Side-chain replacements in a nanobody against a GatB/YqeY protein

The target was a GatB/YqeY domain-containing protein from the Microgenomates group, and the sequence used may represent just one domain of it.

Target sequence: MLIEKVRTDLYQATKARDLPRVRALRMLISSLEYLEKRGSQVTTEDEMAAVKLEIKKRKEAIEAFGQVGEQERVKDEEDEMKVLMEYMPEQVGEDEVRKVVKEVVGEAGEGVNKGMVIGKVIGKIGKEKVDGNLVARIVNELVK

Starting nanobody sequence: EVQLVESGGGLVQAGGSLRLSCVASGISASDIDVAWYRQPPGNERDWVATIILDLTPYADSVKGRFTVSRDNAKNTLYLQMNSLEPEDTATYYCWDILREIWGQGTLVTVSS

Modelled complex:
Amino acid sequence: MLIEKVRTDLYQATKARDLPRVRALRMLISSLEYLEKRGSQVTTEDEMAAVKLEIKKRKEAIEAFGQVGEQERVKDEEDEMKVLMEYMPEQVGEDEVRKVVKEVVGEAGEGVNKGMVIGKVIGKIGKEKVDGNLVARIVNELVK
Amino acid sequence: EVQLVESGGGLVQAGGSLRLSCVASGISASDIDVAWYRQPPGNERDWVATIILDLTPYADSVKGRFTVSRDNAKNTLYLQMNSLEPEDTATYYCWDILREIWGQGTLVTVSS
């Protein structure tokens, strides 16, 4: 269970006085505990969605604090986001996305719908391993 | 608004004991994670102990002498200080880890 790994890491971070890590992991534990309380079996996709949500909150805070010039707060949020990203699977880069787009287009033949290609590419790579905006951009470049 | 108020400081003889309180308002003590810090005269704030979830790490200088605890019925977090030494003389603060809110502090003086 991801929550048990996160609790272990929180203990170590607290002993080390690694405050950005403590804050990030404490927030993630709260999100994971909420999932367990809803009564449904928690899946790996649910756990990854919780991690992604916490990362998104940090990105939104970075943008908001940046707009008002609170650079110390931006640094804090960036440090917390780095911690959360350690719990995401390794992300697929642009070159691999291009390769998979070409494979999907080749398999589908001519006249394929861009939306269909995007969906199939994300399905082949794994939703949690790739940025959907990156896929869409590359599909637009390669499919007319 | 979340606020933390420390109390329980005072003058105590070396070898004595003192219990500091950190009373939370605007949020339940069960939802607050606190670190205790102290600032000796003329020095920077030093970490003392933390209570986060059920985890209670301590600085080496206080381990075995100080204990942190939570009393949800009183909405209070405690620092129990035993076997006090003159080097423990400082202003003691509780600090909300997630909200980054300090209390006002309470002075502890340990005399020889």
């Amino acid at each position: 269970m991801l929550i048990e790994k996160v609790r272990t890491d929180l203990y170590q971070a607290t002993k080390a006085r690694d405050l950005p890590r403590v804050r990030a992991l404490r927030m993630l534990i709260s999100s994971l505990e909420y999932l367990e309380k809803r009564g449904s079996q928690v899946t790996t996709e649910d756990e990854m969605a919780a991690v992604k949500l916490e990362i998104k909150k940090r990105k939104e805070a970075i943008e908001a604090f940046g707009q008002v010039g609170e650079q110390e707060r931006v640094k804090d949020e960036e440090d917390e986001m780095k911690v959360l990203m350690e719990y995401m699977p390794e992300q697929v880069g642009e070159d691999e996305v291009r390769k998979v787009v070409k494979e999907v287009v080749g398999e589908a033949g001519e006249g394929v719908n861009k939306g269909m290609v995007i969906g199939k590419v994300i399905g082949k790579i794994g939703k949690e391993k790739v940025d959907g905006n990156l896929v869409a951009r590359i599909v637009n470049e390669l499919v007319k | 608004e979340v606020q933390l108020v420390e109390s329980g400081g005072g003058l105590v003889q070396a070898g004595g004991s003192l219990r500091l309180s950190c009373v939370a308002s605007g949020i339940s003590a069960s939802d607050i994670d606190v670190a205790w810090y102290r600032q000796p005269p003329g020095n920077e704030r030093d970490w003392v102990a933390t209570i986060i979830l059920d985890l209670t790490p301590y600085a080496d200088s206080v381990k075995g002498r100080f204990t942190v605890s939570r009393d949800n019925a009183k909405n209070t977090l405690y620092l129990q200080m035993n076997s006090l030494e003159p080097e423990d003389t400082a202003t003691y603060y509780c600090w909300d880890i997630l909200r980054e809110i300090w209390g006002q502090g309470t002075l502890v003086t340990v005399s020889s």

The site on the target was mostly helical. It mixed positively charged residues, including Arg7, Arg23 and Arg26, with nonpolar ones such as Leu10, Leu19 and Ile29. The nanobody met it with its three binding loops, CDR1, CDR2 and CDR3, and part of its framework. Residue numbers run sequentially along each chain and do not follow an antibody convention.

All structures and binding outcomes described here were computed, not measured. In each trial, a script chose a replacement and applied it to the parent sequence, meaning the best design so far.

The first trial was Asp33→Ser in CDR1, which was predicted to come out far behind the parent sequence. Asp33 had rested against the target's Arg26 and formed a salt bridge with it, an attraction between opposite charges. With the short, neutral serine, the nanobody could not be placed reliably on the target, plausibly because that pairing was gone. Asp33 stayed.

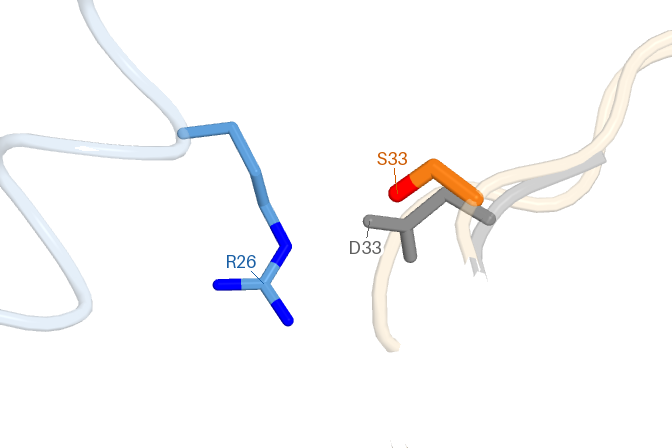
Asp33→Ser overlaid on the parent's pose beside target Arg26, with the old side chain gray, the new one orange and the target blue. Only one of the repeated predictions is pictured each time, with dashes for its possible hydrogen bonds; some don't hold up in repeat predictions, and the text doesn't count them.

The Leu98→Phe variant, altered in CDR3, had a tighter predicted grip on the target than before. Leucine had lain against the target's Arg23 and Arg26; phenylalanine kept those contacts and also reached Met27. A flat aromatic ring can sit well against both arginine and methionine, which may explain the gain. This variant became the parent sequence.

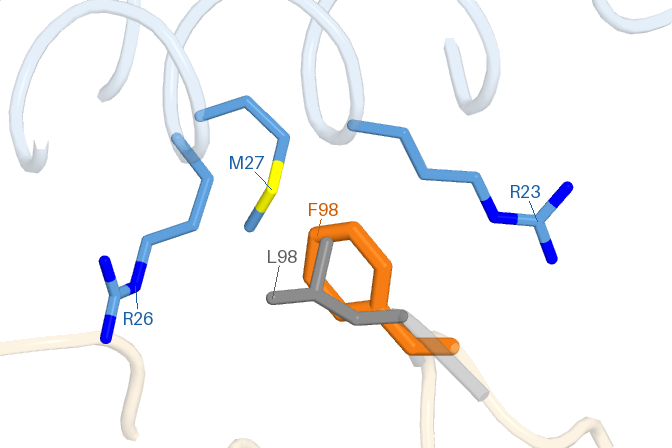
Leu98→Phe with target Arg23, Arg26 and Met27.

Our model estimated that Asp54→Leu, in CDR2, diminished binding. The aspartate had formed a salt bridge with the target's Arg7, whereas leucine found no lasting partner. Although similar in size, leucine has no charge to offer an arginine, and that was the likely cost. The replacement was dropped.

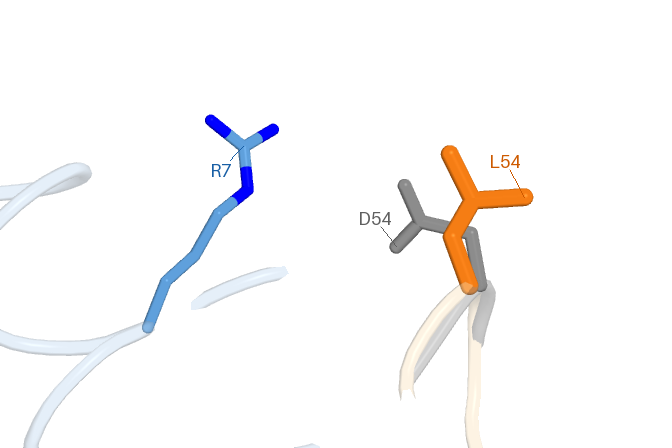
Asp54→Leu with target Arg7.

Next came Leu55→Asp in CDR2, and predicted affinity worsened sharply. Leu55 had nestled against the target's Leu10 and Tyr11, and the variant had no dependable bound arrangement. Burying a charge against such a surface means stripping away its water with little in return, a probable penalty even at an arginine-rich site. Leu55 was retained.

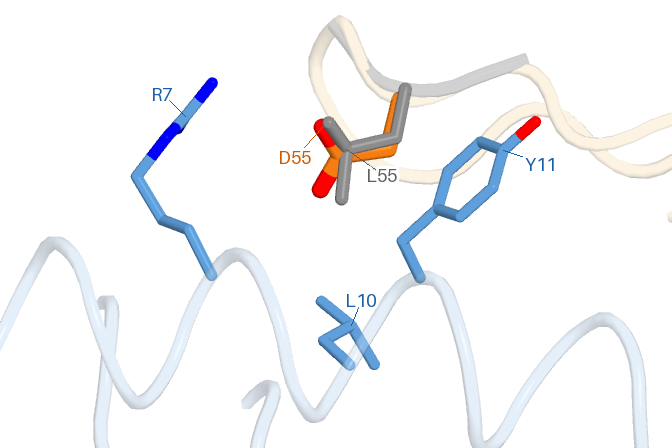
Leu55→Asp overlaid on the parent's pose, with target Arg7, Leu10 and Tyr11.

Following Ile97→Thr in CDR3, the target was expected to be bound about as well as by the parent sequence. Both residues made a hydrogen bond to the target's Arg23 through their backbone. Because that bond does not use the side chain, it could apparently survive the exchange. With no clear gain, Ile97 stayed.

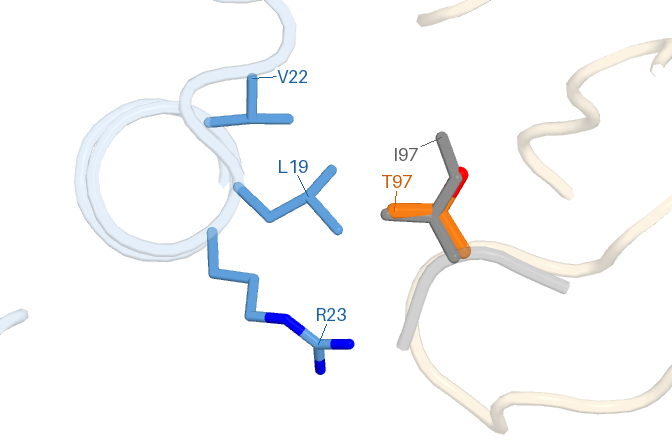
Ile97→Thr with target Leu19, Val22 and Arg23.

Leu53→Ser, in CDR2, was predicted to fall far behind the parent sequence. Leucine had fitted against the target's Arg26 and Ile29, while the serine variant gave no trustworthy placement. Serine was probably too small and polar to cover Ile29 and the hydrocarbon stem of the arginine. It was not carried forward.

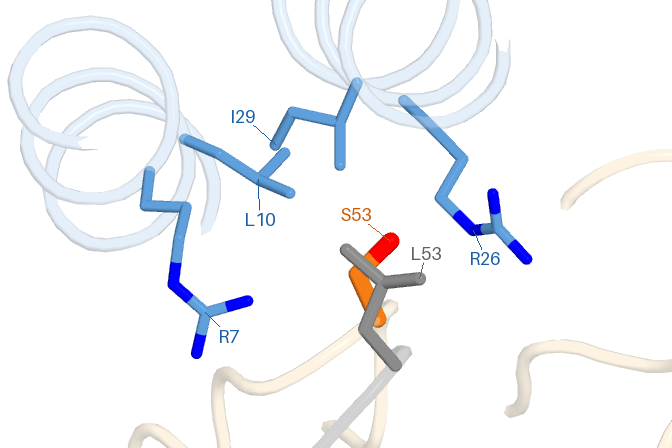
Leu53→Ser overlaid on the parent's pose, with target Arg7, Leu10, Arg26 and Ile29.

The Phe98→Tyr variant's modelled grip was looser than its parent's. Phenylalanine had touched the target's Arg23, Arg26 and Met27, but tyrosine held only Met27. The rings differ by just a hydroxyl group, so accommodating that polar tip may have shifted the ring away from the arginines. Phe98 remained.

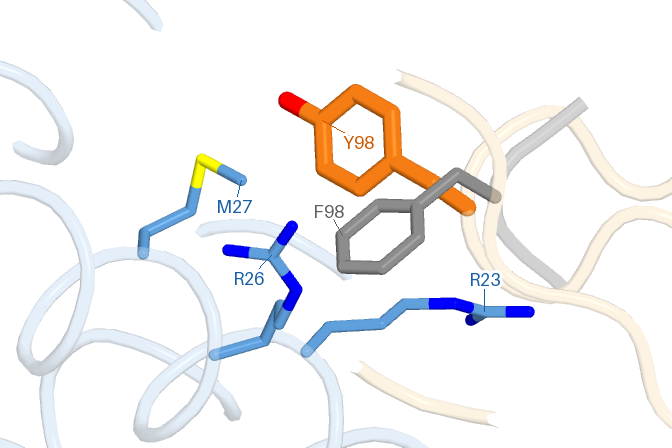
Phe98→Tyr with target Arg23, Arg26 and Met27.

Our model estimated that Pro57→Asn, in CDR2, greatly diminished binding. In the parent sequence, proline lay against the target's Tyr11 and Thr14; with asparagine, the nanobody's position became uncertain. Proline supplies a small nonpolar surface and also restrains the backbone, and losing either could have mattered. The parent sequence was unchanged.

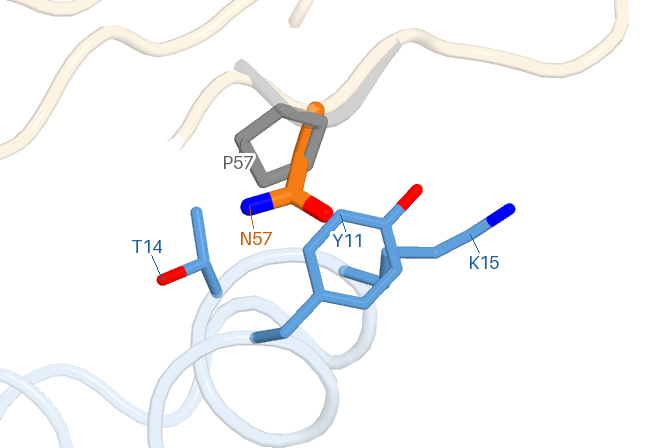
Pro57→Asn overlaid on the parent's pose, with target Tyr11, Thr14 and Lys15.

The next replacement was Phe98→Lys, and computed affinity dropped steeply. The ring's contacts with the target's Arg23, Arg26 and Met27 had no clear successors, since no convincing complex emerged. Lysine removed the aromatic face and brought a positive charge toward the arginines, so both poorer packing and repulsion were plausible. Phenylalanine was kept.

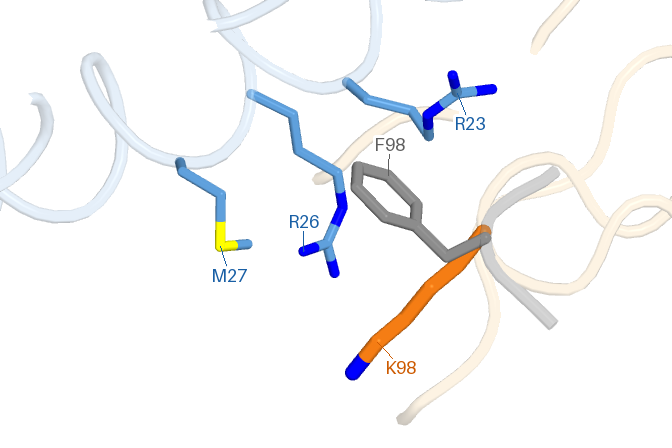
Phe98→Lys with target Arg23, Arg26 and Met27.

Following Asp33→Leu, the target was expected to be bound far worse than by the parent sequence. Leucine could not reproduce the salt bridge to the target's Arg26, and the variant lacked a well-defined binding position. A small polar residue and a larger nonpolar one had now both fared badly here, suggesting that the negative charge was what counted. Asp33 again stayed.

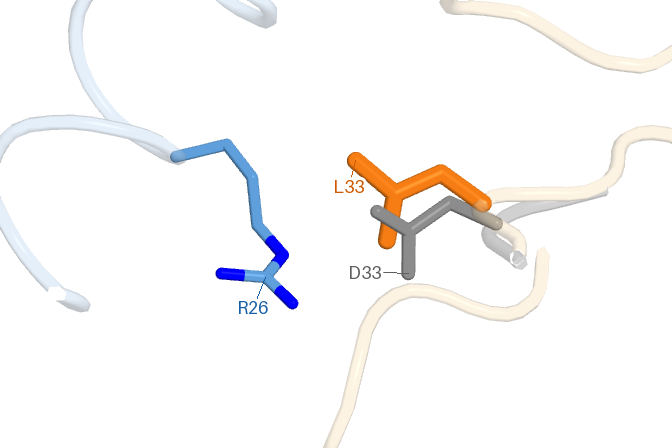
Asp33→Leu overlaid on the parent's pose, with target Arg26.

Thr56→Ile, in CDR2, was predicted to come out roughly level with the parent sequence. Threonine had made no persistent contact, and isoleucine only grazed the target's Tyr11. The nanobody's neighbouring Pro57 also gained a contact with the target's Lys15, so added contacts did not necessarily mean a better design. Thr56 was retained.

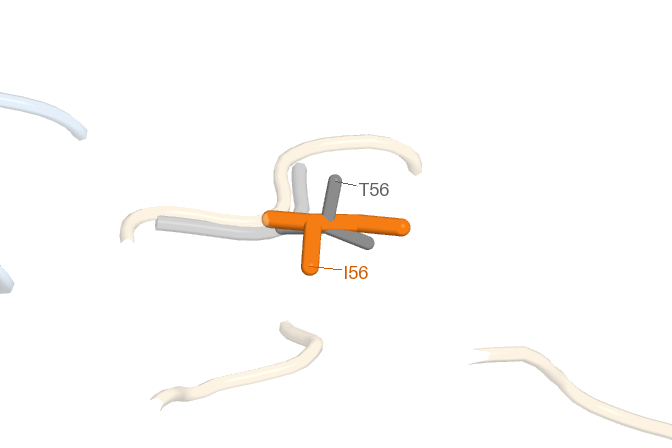
Thr56→Ile, with no target residue near enough to be drawn.

The Leu53→Gln variant's predicted hold on the target was much looser than before. Where leucine had covered the target's Arg26 and Ile29, glutamine yielded no reliable structure to inspect. Glutamine is roughly as bulky as leucine, so together with the serine result this pointed to a need for nonpolar surface, beyond size alone. The replacement was discarded.

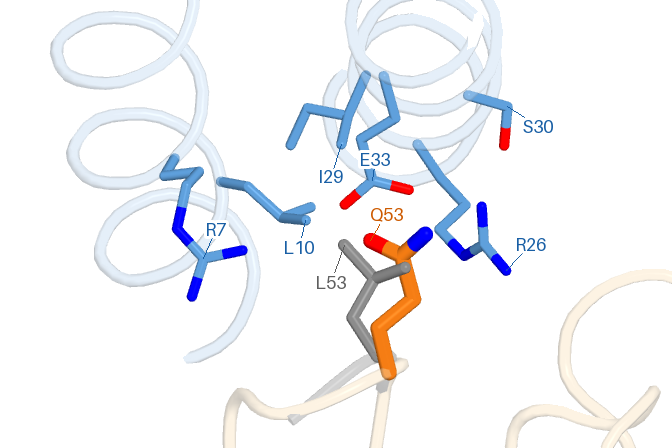
Leu53→Gln overlaid on the parent's pose, with target residues including Arg26, Ile29, Ser30 and Glu33.

Our model estimated that Pro57→Asp weakened binding severely. Proline's fit against the target's Tyr11 and Thr14 gave way to an uncertain arrangement, even though the target's Lys15 was nearby as a possible charge partner. Neutral asparagine had fared similarly, so the loss of proline seemed a likelier cause than the added charge. Pro57 remained.

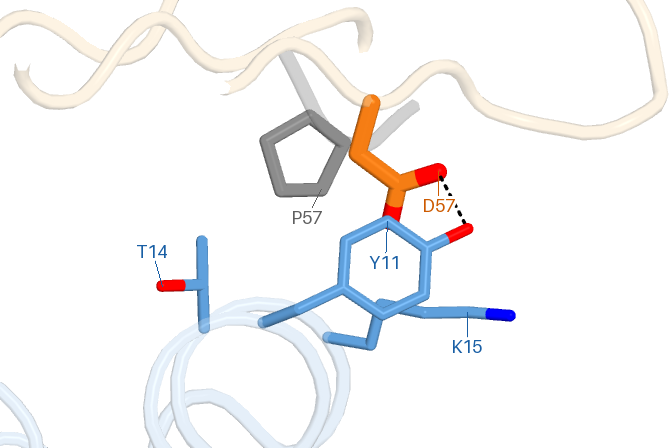
Pro57→Asp with target Tyr11, Thr14 and Lys15.

Then came Leu53→Tyr, and predicted affinity improved. Tyrosine preserved leucine's contacts with the target's Arg26 and Ile29 and extended to Glu33. Unlike serine or glutamine, it carries its polar group on a broad ring, which probably supplied the nonpolar surface while lengthening the reach. This variant, which also carried Phe98, became the parent sequence.

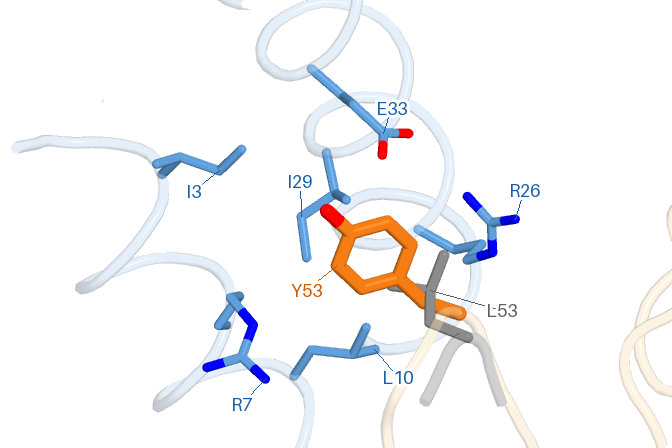
Leu53→Tyr with target residues including Arg26, Ile29 and Glu33.

Following Phe98→Ile, the target was expected to be held much more weakly than by the parent sequence. The ring had spanned the target's Arg23, Arg26 and Met27, and the isoleucine variant could not be positioned with any certainty. Leucine had been accommodated here in the starting design, so nonpolar character alone seemed insufficient. Isoleucine's branching near the backbone may have fitted poorly, though the contacts did not settle this. Phe98 stayed.

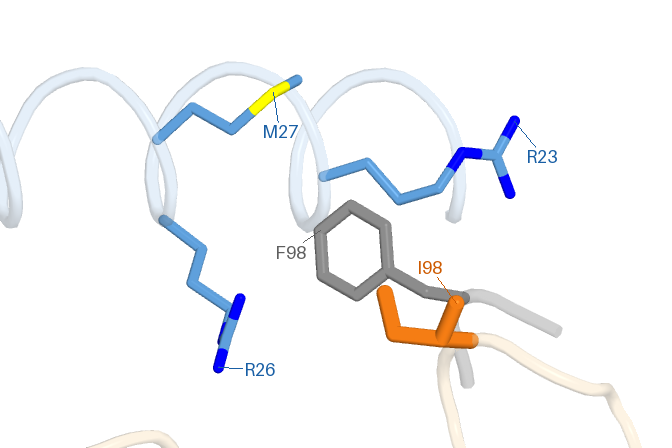
Phe98→Ile with target Arg23, Arg26 and Met27.

Leu55→Arg was predicted to trail the parent sequence by a wide margin. Leu55 by now touched the target's Arg7 as well as Leu10 and Tyr11, and the variant produced no credible binding arrangement. Repulsion from Arg7 may have contributed, but aspartate had also done badly, so the shared problem was probably a charge on a nonpolar patch. Leucine was kept.

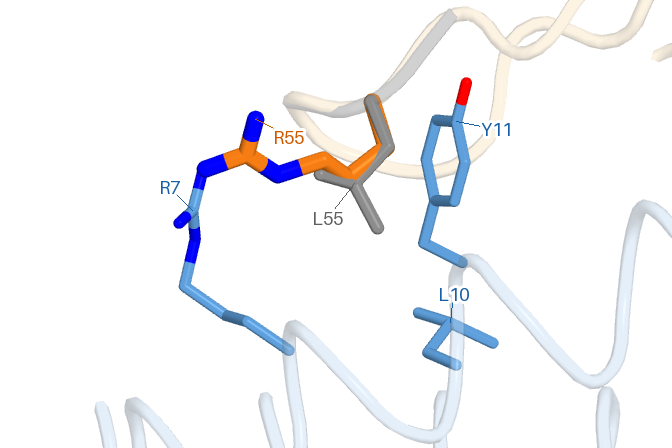
Leu55→Arg overlaid on the parent's pose, with target Arg7, Leu10 and Tyr11.

The best design overall carried Leu53→Tyr and Leu98→Phe. It was predicted to bind far better than the starting nanobody, with moderate confidence in its modelled interface.

Final nanobody sequence: EVQLVESGGGLVQAGGSLRLSCVASGISASDIDVAWYRQPPGNERDWVATIIYDLTPYADSVKGRFTVSRDNAKNTLYLQMNSLEPEDTATYYCWDIFREIWGQGTLVTVSS

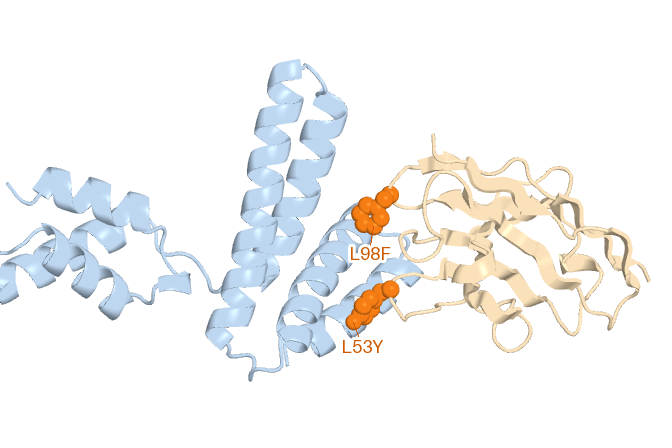
The whole final complex, with the target pale blue, the nanobody pale orange and its changed side chains, Tyr53 and Phe98, as orange spheres.

Taken together, the predictions favored a binder that paired acids with the target's arginines and covered the surrounding surface with well-shaped nonpolar groups. The key acids were Asp33, facing the target's Arg26, and Asp54, facing its Arg7. Aromatic rings did best at binder positions 53 and 98, with tyrosine reaching toward the target's Glu33 and phenylalanine toward its Met27. The binder's Leu55 and Pro57 were favored along the helix bearing the target's Leu10, Tyr11 and Thr14.

Binder positions 56 and 97 each tolerated the one alternative tried. Other binder contacts went untested, including Trp47, Ile52, Trp95 and the salt bridges from Asp60 and Glu100. The predictions argued against removing the acids at 33 and 54, placing either charge at 55, exchanging Pro57 for a polar residue, or using a polar side chain without a ring at 53. At 98 they disfavored a positive charge, an added hydroxyl and branching near the backbone, leaving phenylalanine as the preferred side chain among those tried.